A glutamine sits near the end of a helix, beside a phenylalanine and just before a short loop. It marks the middle of our site on the target, a type VI secretion protein from Neisseria, and our binder is a nanobody. Nothing here has been measured: the structures and every effect on binding are computed.

The target sequence: MEINRLKNKFYLSVFIILLSNSISSYAKSNEIIKNRQLLKNYGIAHCIAKFGEGEWLKKDLGNAKSLYFQAGSYHGDALKHIDRYFGKEMANSKEADSENNPLIFHKCLTIYNSPKYQKFINGLVK

The starting nanobody: QVQLVESGGGSVQAGGSLRLSCAASGVISRIYSMGWFRQAPGKQREFVAAIKRTGGRTYYADSVKGRFTITRDNAKNTMYLQMDSLKPEDTAVYYCNAVLSIWILRFLLYWGQGTQVTVSS

Structure prediction before any mutation:
Amino acid sequence: MEINRLKNKFYLSVFIILLSNSISSYAKSNEIIKNRQLLKNYGIAHCIAKFGEGEWLKKDLGNAKSLYFQAGSYHGDALKHIDRYFGKEMANSKEADSENNPLIFHKCLTIYNSPKYQKFINGLVK
Amino acid sequence: QVQLVESGGGSVQAGGSLRLSCAASGVISRIYSMGWFRQAPGKQREFVAAIKRTGGRTYYADSVKGRFTITRDNAKNTMYLQMDSLKPEDTAVYYCNAVLSIWILRFLLYWGQGTQVTVSS
């Protein structure tokens, strides 16, 4: 039992050495994907907090934004770009329901799901 | 695995200052960021400030921007919150935290025990 475990660890070590370059490239790609998702989610939390109402919700969204900041390694200037992006997109959005309710959550979510927003995020995190 | 110990809380008059400390120990090499949250009785815990482990980048809640300063001493694994121009609404238990991202949008949150800050009129 003990000897077989040592043999398995030895084979794993040799296998890891042979794959080192591929693993390094794969790990870098995964970090980019993670940071893009964190920044992307920062954006919708920011949009709802900035344009929505409700002190409890604004605090909860502020806590979520801090988590996405703390967990990621993307450049801090990205947050100013996110703010500017949603400011422009929300100013251009004219959707309302039949009673002129502004549908802030829907507007923020529509921007979040857009291919344009994904391209913007990808440009901020490389 | 990670232990966080806050200190420096106390009572102060409005307009005064306090400096909070948070000492981190244990397996701290994978922590990207540390921060401060606060919670008043019967209220929601809220973010105050955070600082990255490398690069020294900071992020502040709007309510404390310009009055509070977060800094870090990497040699001592200690984070500081300098709180100036304190107001009664800053009265809360202040918690140090640390965040480790283990997977896309999956986090480990480490919390200290908290330190009381009381600001009287």

Numbering runs sequentially along each chain, without an antibody scheme. Our glutamine is the target's Gln70. Mutations are always in the binder, and each trial is compared with the parent sequence, the best design up to that point.

## Trial 1: positions 52 and 101

We begin with Lys52→Arg/Ser101→Gln, and the predicted effect is negative. In the parent, CDR2's Lys52 hydrogen-bonds to the backbone of target Phe69 and Gly72, while CDR3's Ser101 rests against target Lys34 and Ala71. The variant cannot be placed reliably, and we cannot separate the two mutations.

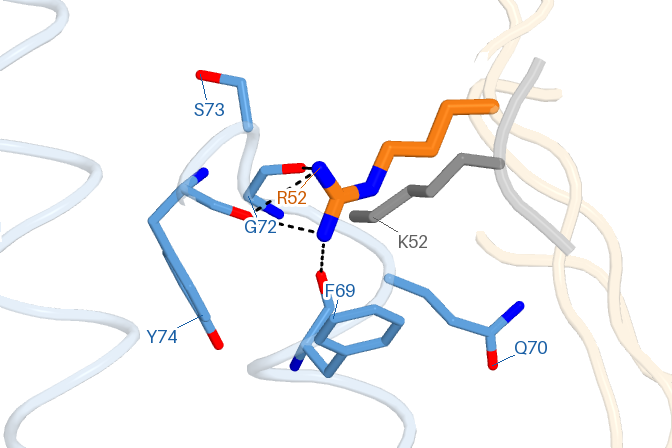
Lys52→Arg near Phe69, Gly72 and Tyr74, with the old side chain gray, the new one orange and target residues blue. Throughout, dashed lines are the polar contacts of just the one model drawn; the discussion ignores those that don't recur across predictions.

## Trial 2: position 32

Tyr32→Leu, in CDR1, is predicted to impair binding. Tyrosine skims target Glu31, Lys34, Gln70 and Ala71, whereas leucine settles against Ala71 alone. Framework contacts with target Lys59 and Asn63 also disappear, so the ring may help seat the whole binder.

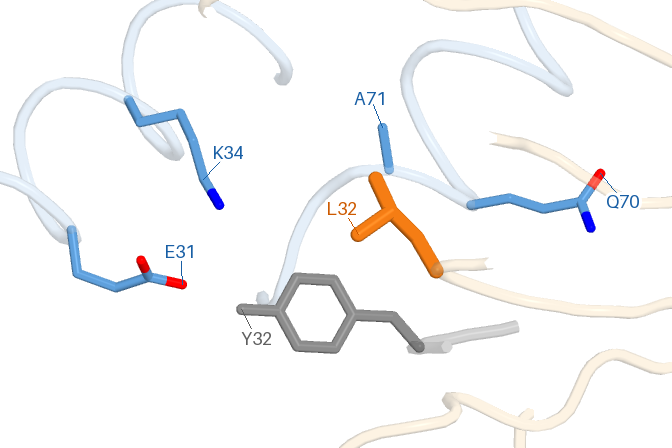
Tyr32→Leu beside target Glu31, Lys34, Gln70 and Ala71.

## Trial 3: position 104

With Ile104→Phe, predicted affinity falls. This CDR3 residue keeps target Ile33 and Lys34 but trades Gln37 for Asn30. Farther away, binder Glu46 loses its salt bridge to target Lys59, perhaps because the bulkier ring nudges the binder.

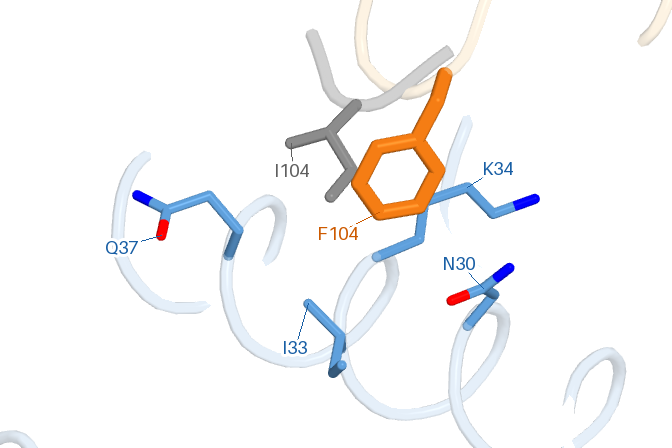
Ile104→Phe with target Asn30, Ile33, Lys34 and Gln37.

## Trial 4: position 108

Leu108→Lys is favored by the calculation. Neither side chain at this CDR3 position makes lasting contact with the target, although binder Ser33 gains a hydrogen bond to the backbone of target Gln70. The benefit seems indirect, and Lys108 joins the parent sequence.

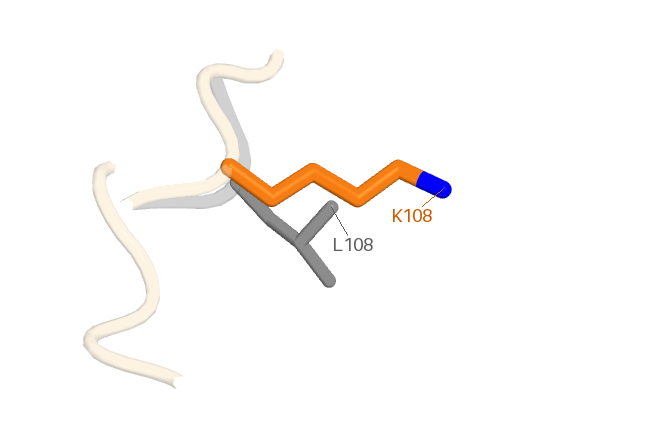
Leu108→Lys, with no target residue close enough to draw.

## Trial 5: positions 52 and 105

For Lys52→Trp/Leu105→Tyr, predicted binding is weaker. Tryptophan still touches target Phe69, but its backbone hydrogen bonds go to Gln70 and Gly72 instead of Phe69 and Gly72. In CDR3, residue 105 moves from target Gln37 to Lys34. The binder shifts, and framework Gln44 lets go of target Trp56.

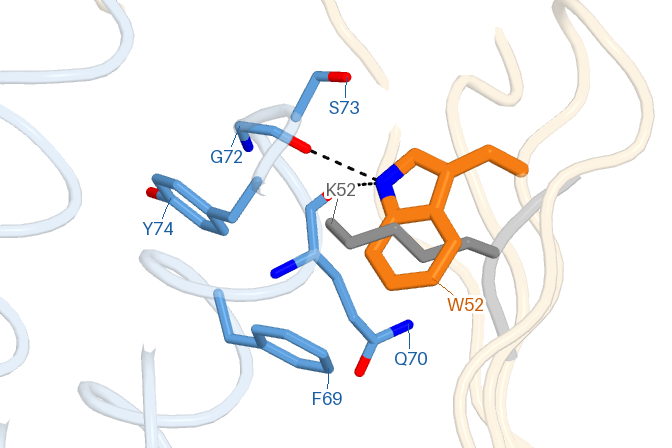
Lys52→Trp near target Phe69, Gln70 and Gly72.

## Trial 6: position 101

Ser101→Asp is strongly disfavored by the calculation. Serine only grazes target Lys34 and Ala71, yet with aspartate no dependable binding position emerges. Together with the glutamine in trial 1, this suggests little room for a larger polar group, and nearby target Glu31 may also repel an acid.

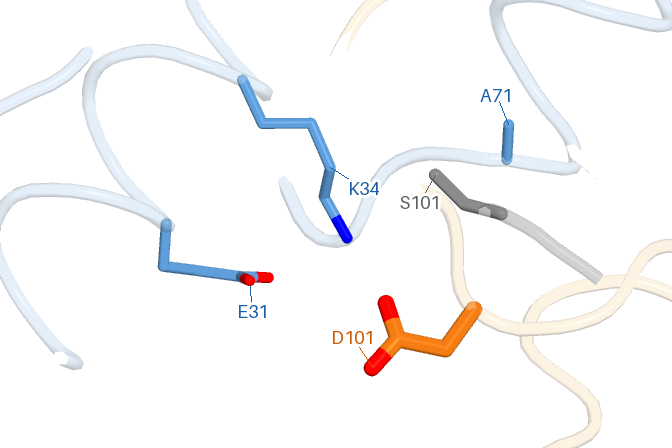
Ser101→Asp, overlaid on the parent's pose, near target Glu31, Lys34 and Ala71.

## Trial 7: positions 59 and 101

Predicted affinity falls sharply with Tyr59→Ser/Ser101→Glu. CDR2's Tyr59 hydrogen-bonds to target Tyr42 and lies against Lys65, Ser66, Phe69 and Leu79, a surface serine is too small to cover. Position 101 also receives another acid. Either could explain why the modelled complex becomes uncertain.

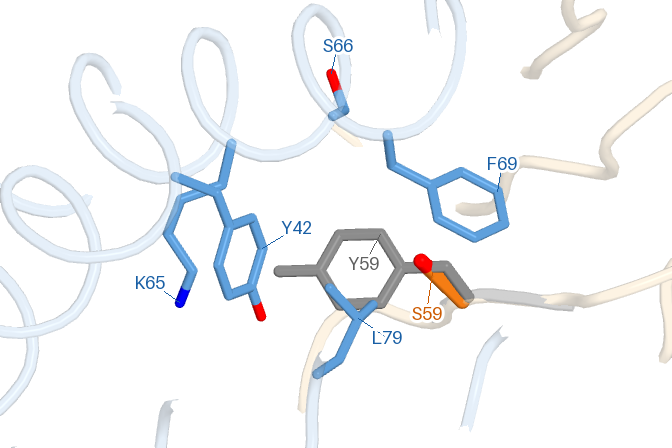
Tyr59→Ser, overlaid on the parent's pose, among target Tyr42, Lys65, Phe69 and Leu79.

## Trial 8: positions 50 and 107

Ala50→Tyr/Phe107→Leu has a strongly negative predicted effect. Tyrosine in CDR2 adds hydrogen bonds to the backbone of target Phe69 and Gly72, while leucine in CDR3 keeps target Leu67 and Ala71 but misses Leu38. The binder shifts and loses target Trp56. New hydrogen bonds, we see, need not make a better design.

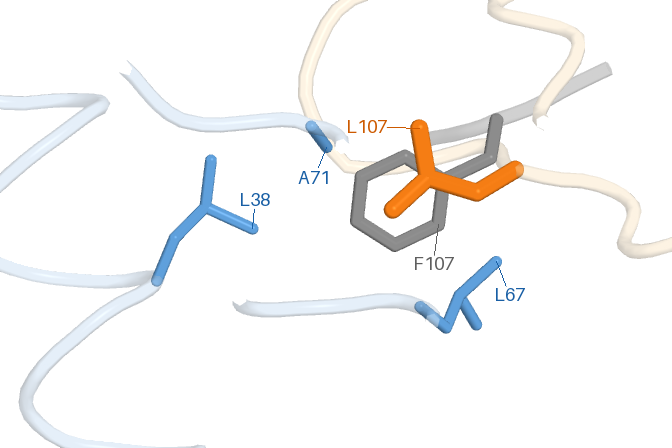
Phe107→Leu facing target Leu38, Leu67 and Ala71.

## Trial 9: positions 35 and 52

Gly35→Ala/Lys52→Arg is predicted to improve binding. CDR1's residue 35 brushes target Gln70 before and after. Arginine keeps lysine's backbone hydrogen bonds and adds one to the backbone of target Tyr74, plausibly because its broad guanidinium group can serve several carbonyls. That points to Gln101 as the trouble in trial 1, though arginine is never tested alone. Both mutations are carried forward.

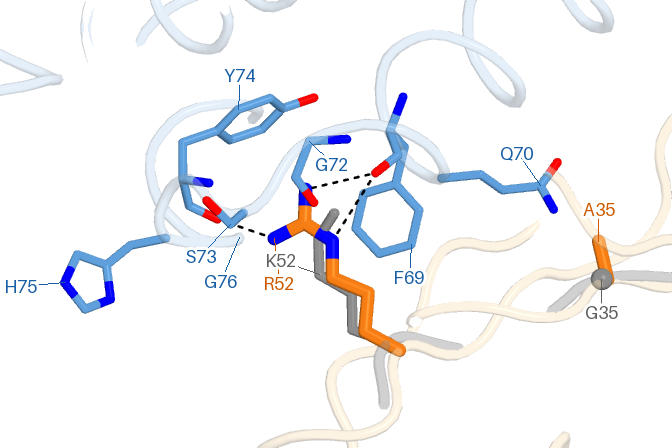
Lys52→Arg and Gly35→Ala beside the target stretch from Phe69 to Gly76.

## Trial 10: positions 33 and 98

With Ser33→Arg/Ala98→Arg, predicted binding is much weaker. In the parent, Ser33 in CDR1 hydrogen-bonds to the backbone of target Gln70, and Ala98 in CDR3 lightly touches the same residue. The variant finds no clear placement, and the long, charged side chains probably crowd this spot.

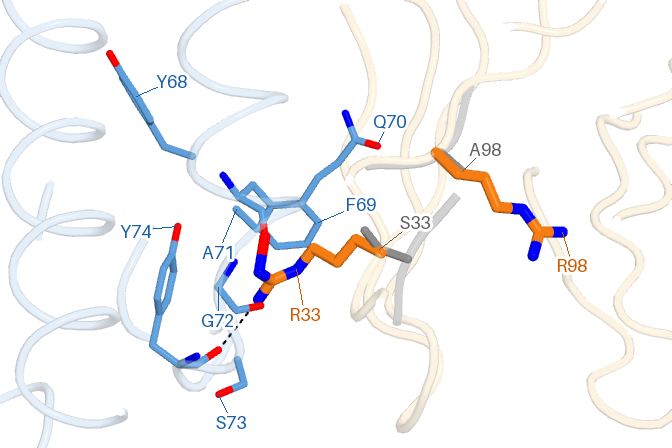
Ser33→Arg and Ala98→Arg around target Phe69, Gln70 and Ala71.

## Trial 11: positions 59 and 107

The calculation strongly disfavors Tyr59→Arg/Phe107→Leu. We remove the rings that cover target Phe69 and Leu79 on one side and Leu38, Leu67 and Ala71 on the other. No trustworthy complex results, which fits a loss of hydrophobic packing at either position.

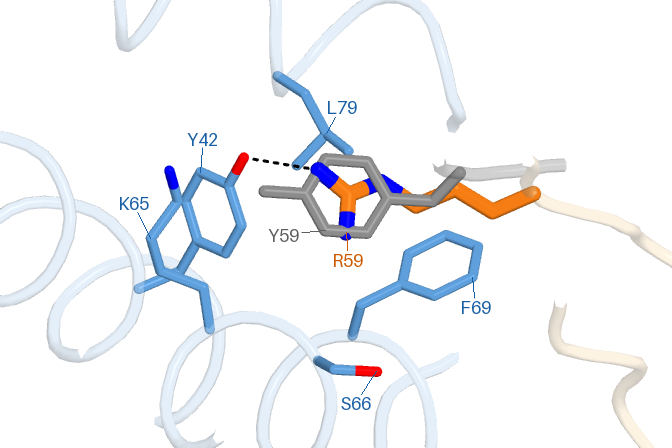
Tyr59→Arg near target Tyr42, Lys65, Phe69 and Leu79.

## Trial 12: positions 99 and 109

Val99→Leu/Leu109→Phe is predicted to impair binding severely. Residue 99 keeps target Gln70 but swaps Leu67 for Ala71, while phenylalanine presses against Leu67. Binder Ile104 loses target Gln37, and binder Phe107 loses Leu38, as if the added bulk pries CDR3 away from that helix.

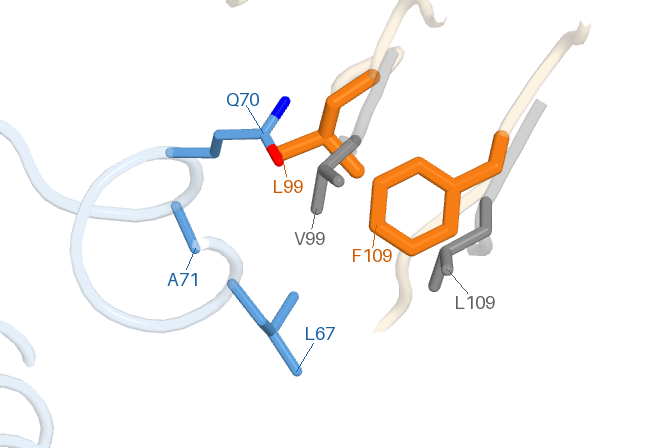
Val99→Leu and Leu109→Phe with target Leu67, Gln70 and Ala71.

## Trial 13: positions 55 and 57

Predicted affinity rises with Gly55→Asp/Arg57→Ser, both in CDR2. Aspartate skims target Tyr74, His75 and Gly76, where glycine made no lasting contact. Serine gives up arginine's hydrogen bond to His75, while binder Tyr32 now meets target Gly72 and Ser73. The contacts only partly explain the result, and we keep both mutations.

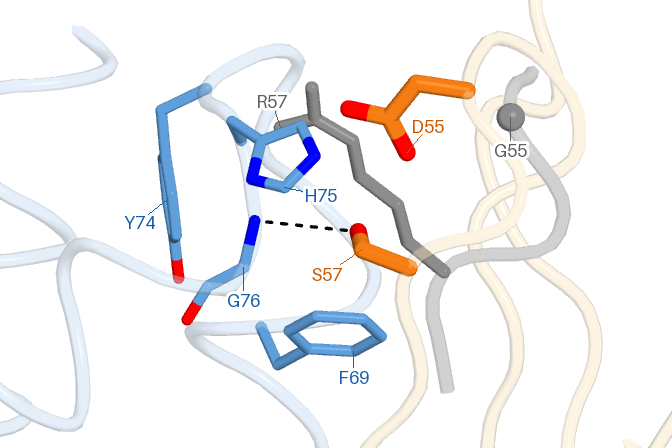
Arg57→Ser and Gly55→Asp near target Phe69, Tyr74, His75 and Gly76.

## Trial 14: positions 50 and 52

For Ala50→Ile/Arg52→Tyr, the predicted effect is strongly negative. Both parent residues touch target Phe69, and the variant has no convincing fit. Isoleucine may be too large here, and tyrosine is unlikely to reproduce arginine's hydrogen bonds to the target backbone.

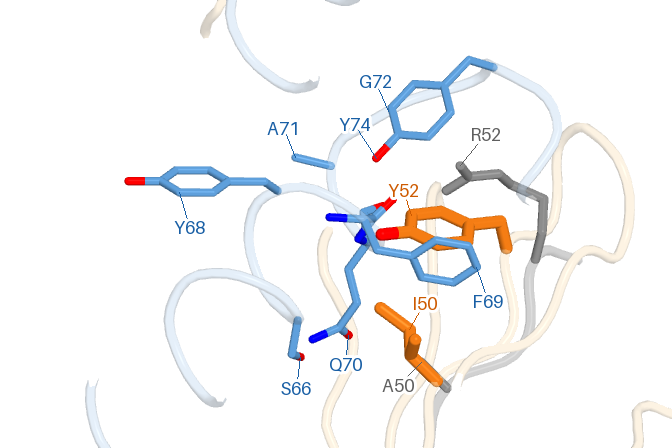
Arg52→Tyr and Ala50→Ile, overlaid on the parent's pose, near target Phe69, Gly72 and Tyr74.

## Trial 15: positions 55 and 104

Asp55→Trp/Ile104→Leu gives weaker predicted binding. Leucine touches target Lys34 and Gln37 just as isoleucine does, but tryptophan gives up aspartate's light contact with the target loop. Binder Tyr32 also loses that loop, and binder Tyr59 loses target Tyr42. Either mutation could be responsible.

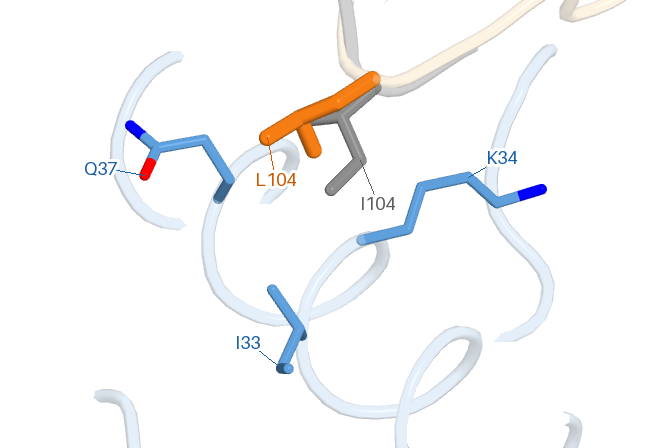
Ile104→Leu beside target Ile33, Lys34 and Gln37.

## Trial 16: positions 33 and 52

With Ser33→Asn/Arg52→Leu, predicted affinity falls steeply. Asparagine adds hydrogen bonds with target Gln70 and Gly72. Leucine still touches target Phe69, but its side chain cannot donate hydrogen bonds, so arginine's backbone network vanishes. That seems the likelier cost.

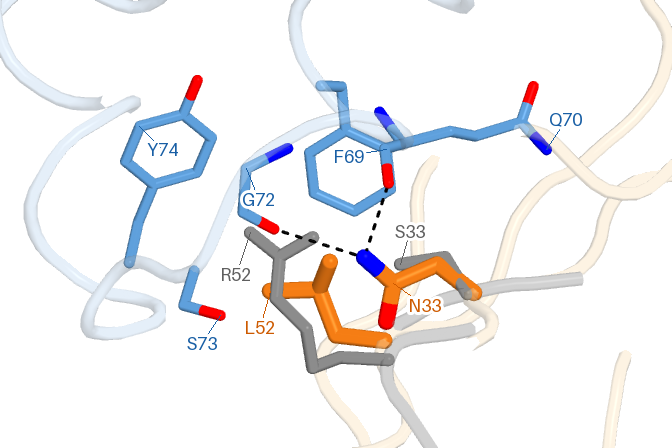
Arg52→Leu and Ser33→Asn near target Phe69, Gln70, Gly72 and Tyr74.

## Trial 17: positions 55 and 107

Asp55→His/Phe107→Arg is predicted to impair binding greatly. Histidine makes no lasting target contact, and arginine keeps target Leu67 while losing Leu38 and Ala71. Binder Val99 also loses Leu67. A charged side chain probably suits this greasy patch poorly.

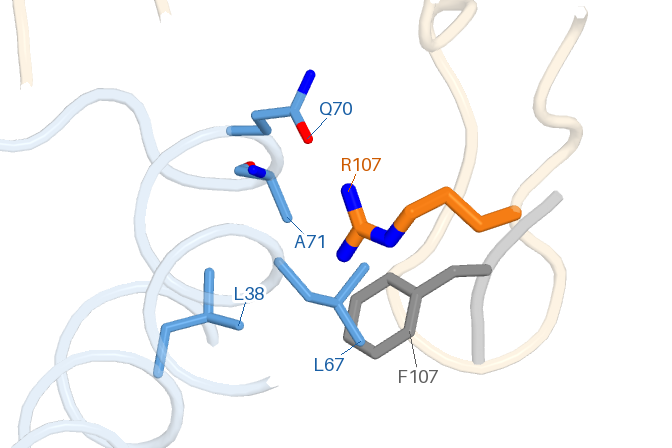
Phe107→Arg facing target Leu38, Leu67, Gln70 and Ala71.

## What this target wants

The best design comes from trial 13 and carries Gly35→Ala/Lys52→Arg/Gly55→Asp/Arg57→Ser/Leu108→Lys. Its predicted binding is much stronger than the starting nanobody's, and its interface is modelled with confidence.

The final sequence: QVQLVESGGGSVQAGGSLRLSCAASGVISRIYSMAWFRQAPGKQREFVAAIRRTDGSTYYADSVKGRFTITRDNAKNTMYLQMDSLKPEDTAVYYCNAVLSIWILRFKLYWGQGTQVTVSS

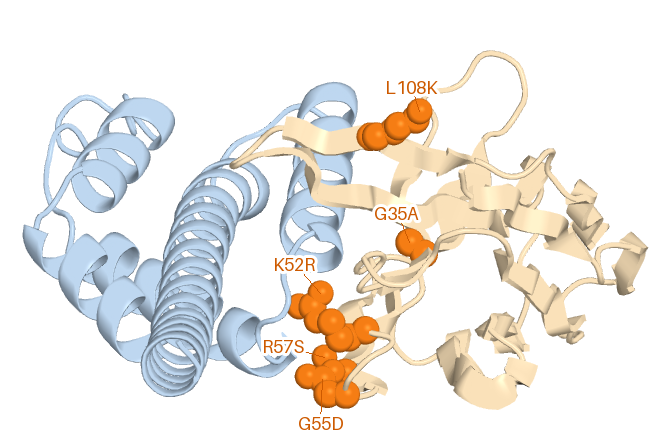
The final complex, with the target pale blue, the binder pale orange and the mutated side chains as orange spheres.

The predictions favor compact binder residues around target Gln70: Ser33, Ala35, Asn97 and Val99, with Ala50 against Phe69. At position 52 they favor a long hydrogen-bond donor, with arginine reaching the backbone of target Phe69, Gly72 and Tyr74.

They also favor keeping the binder's rings: Tyr32 at the target loop, Tyr59 over Phe69 and Leu79, and Phe107 over Leu38, Leu67 and Ala71. Aliphatic Ile104 and Leu105 cover target Gln37, while framework Phe37 and Gln44 through Phe47 hold target Trp56, Lys59 and Asn63. At the edges, Asp55 with Ser57 is favored, as is Lys108.

The calculations advise against replacing Ser101 with an acid, adding bulk around target Phe69 and Gln70, or giving up those rings. Much of this evidence comes from paired mutations, so the advice on individual positions remains an inference.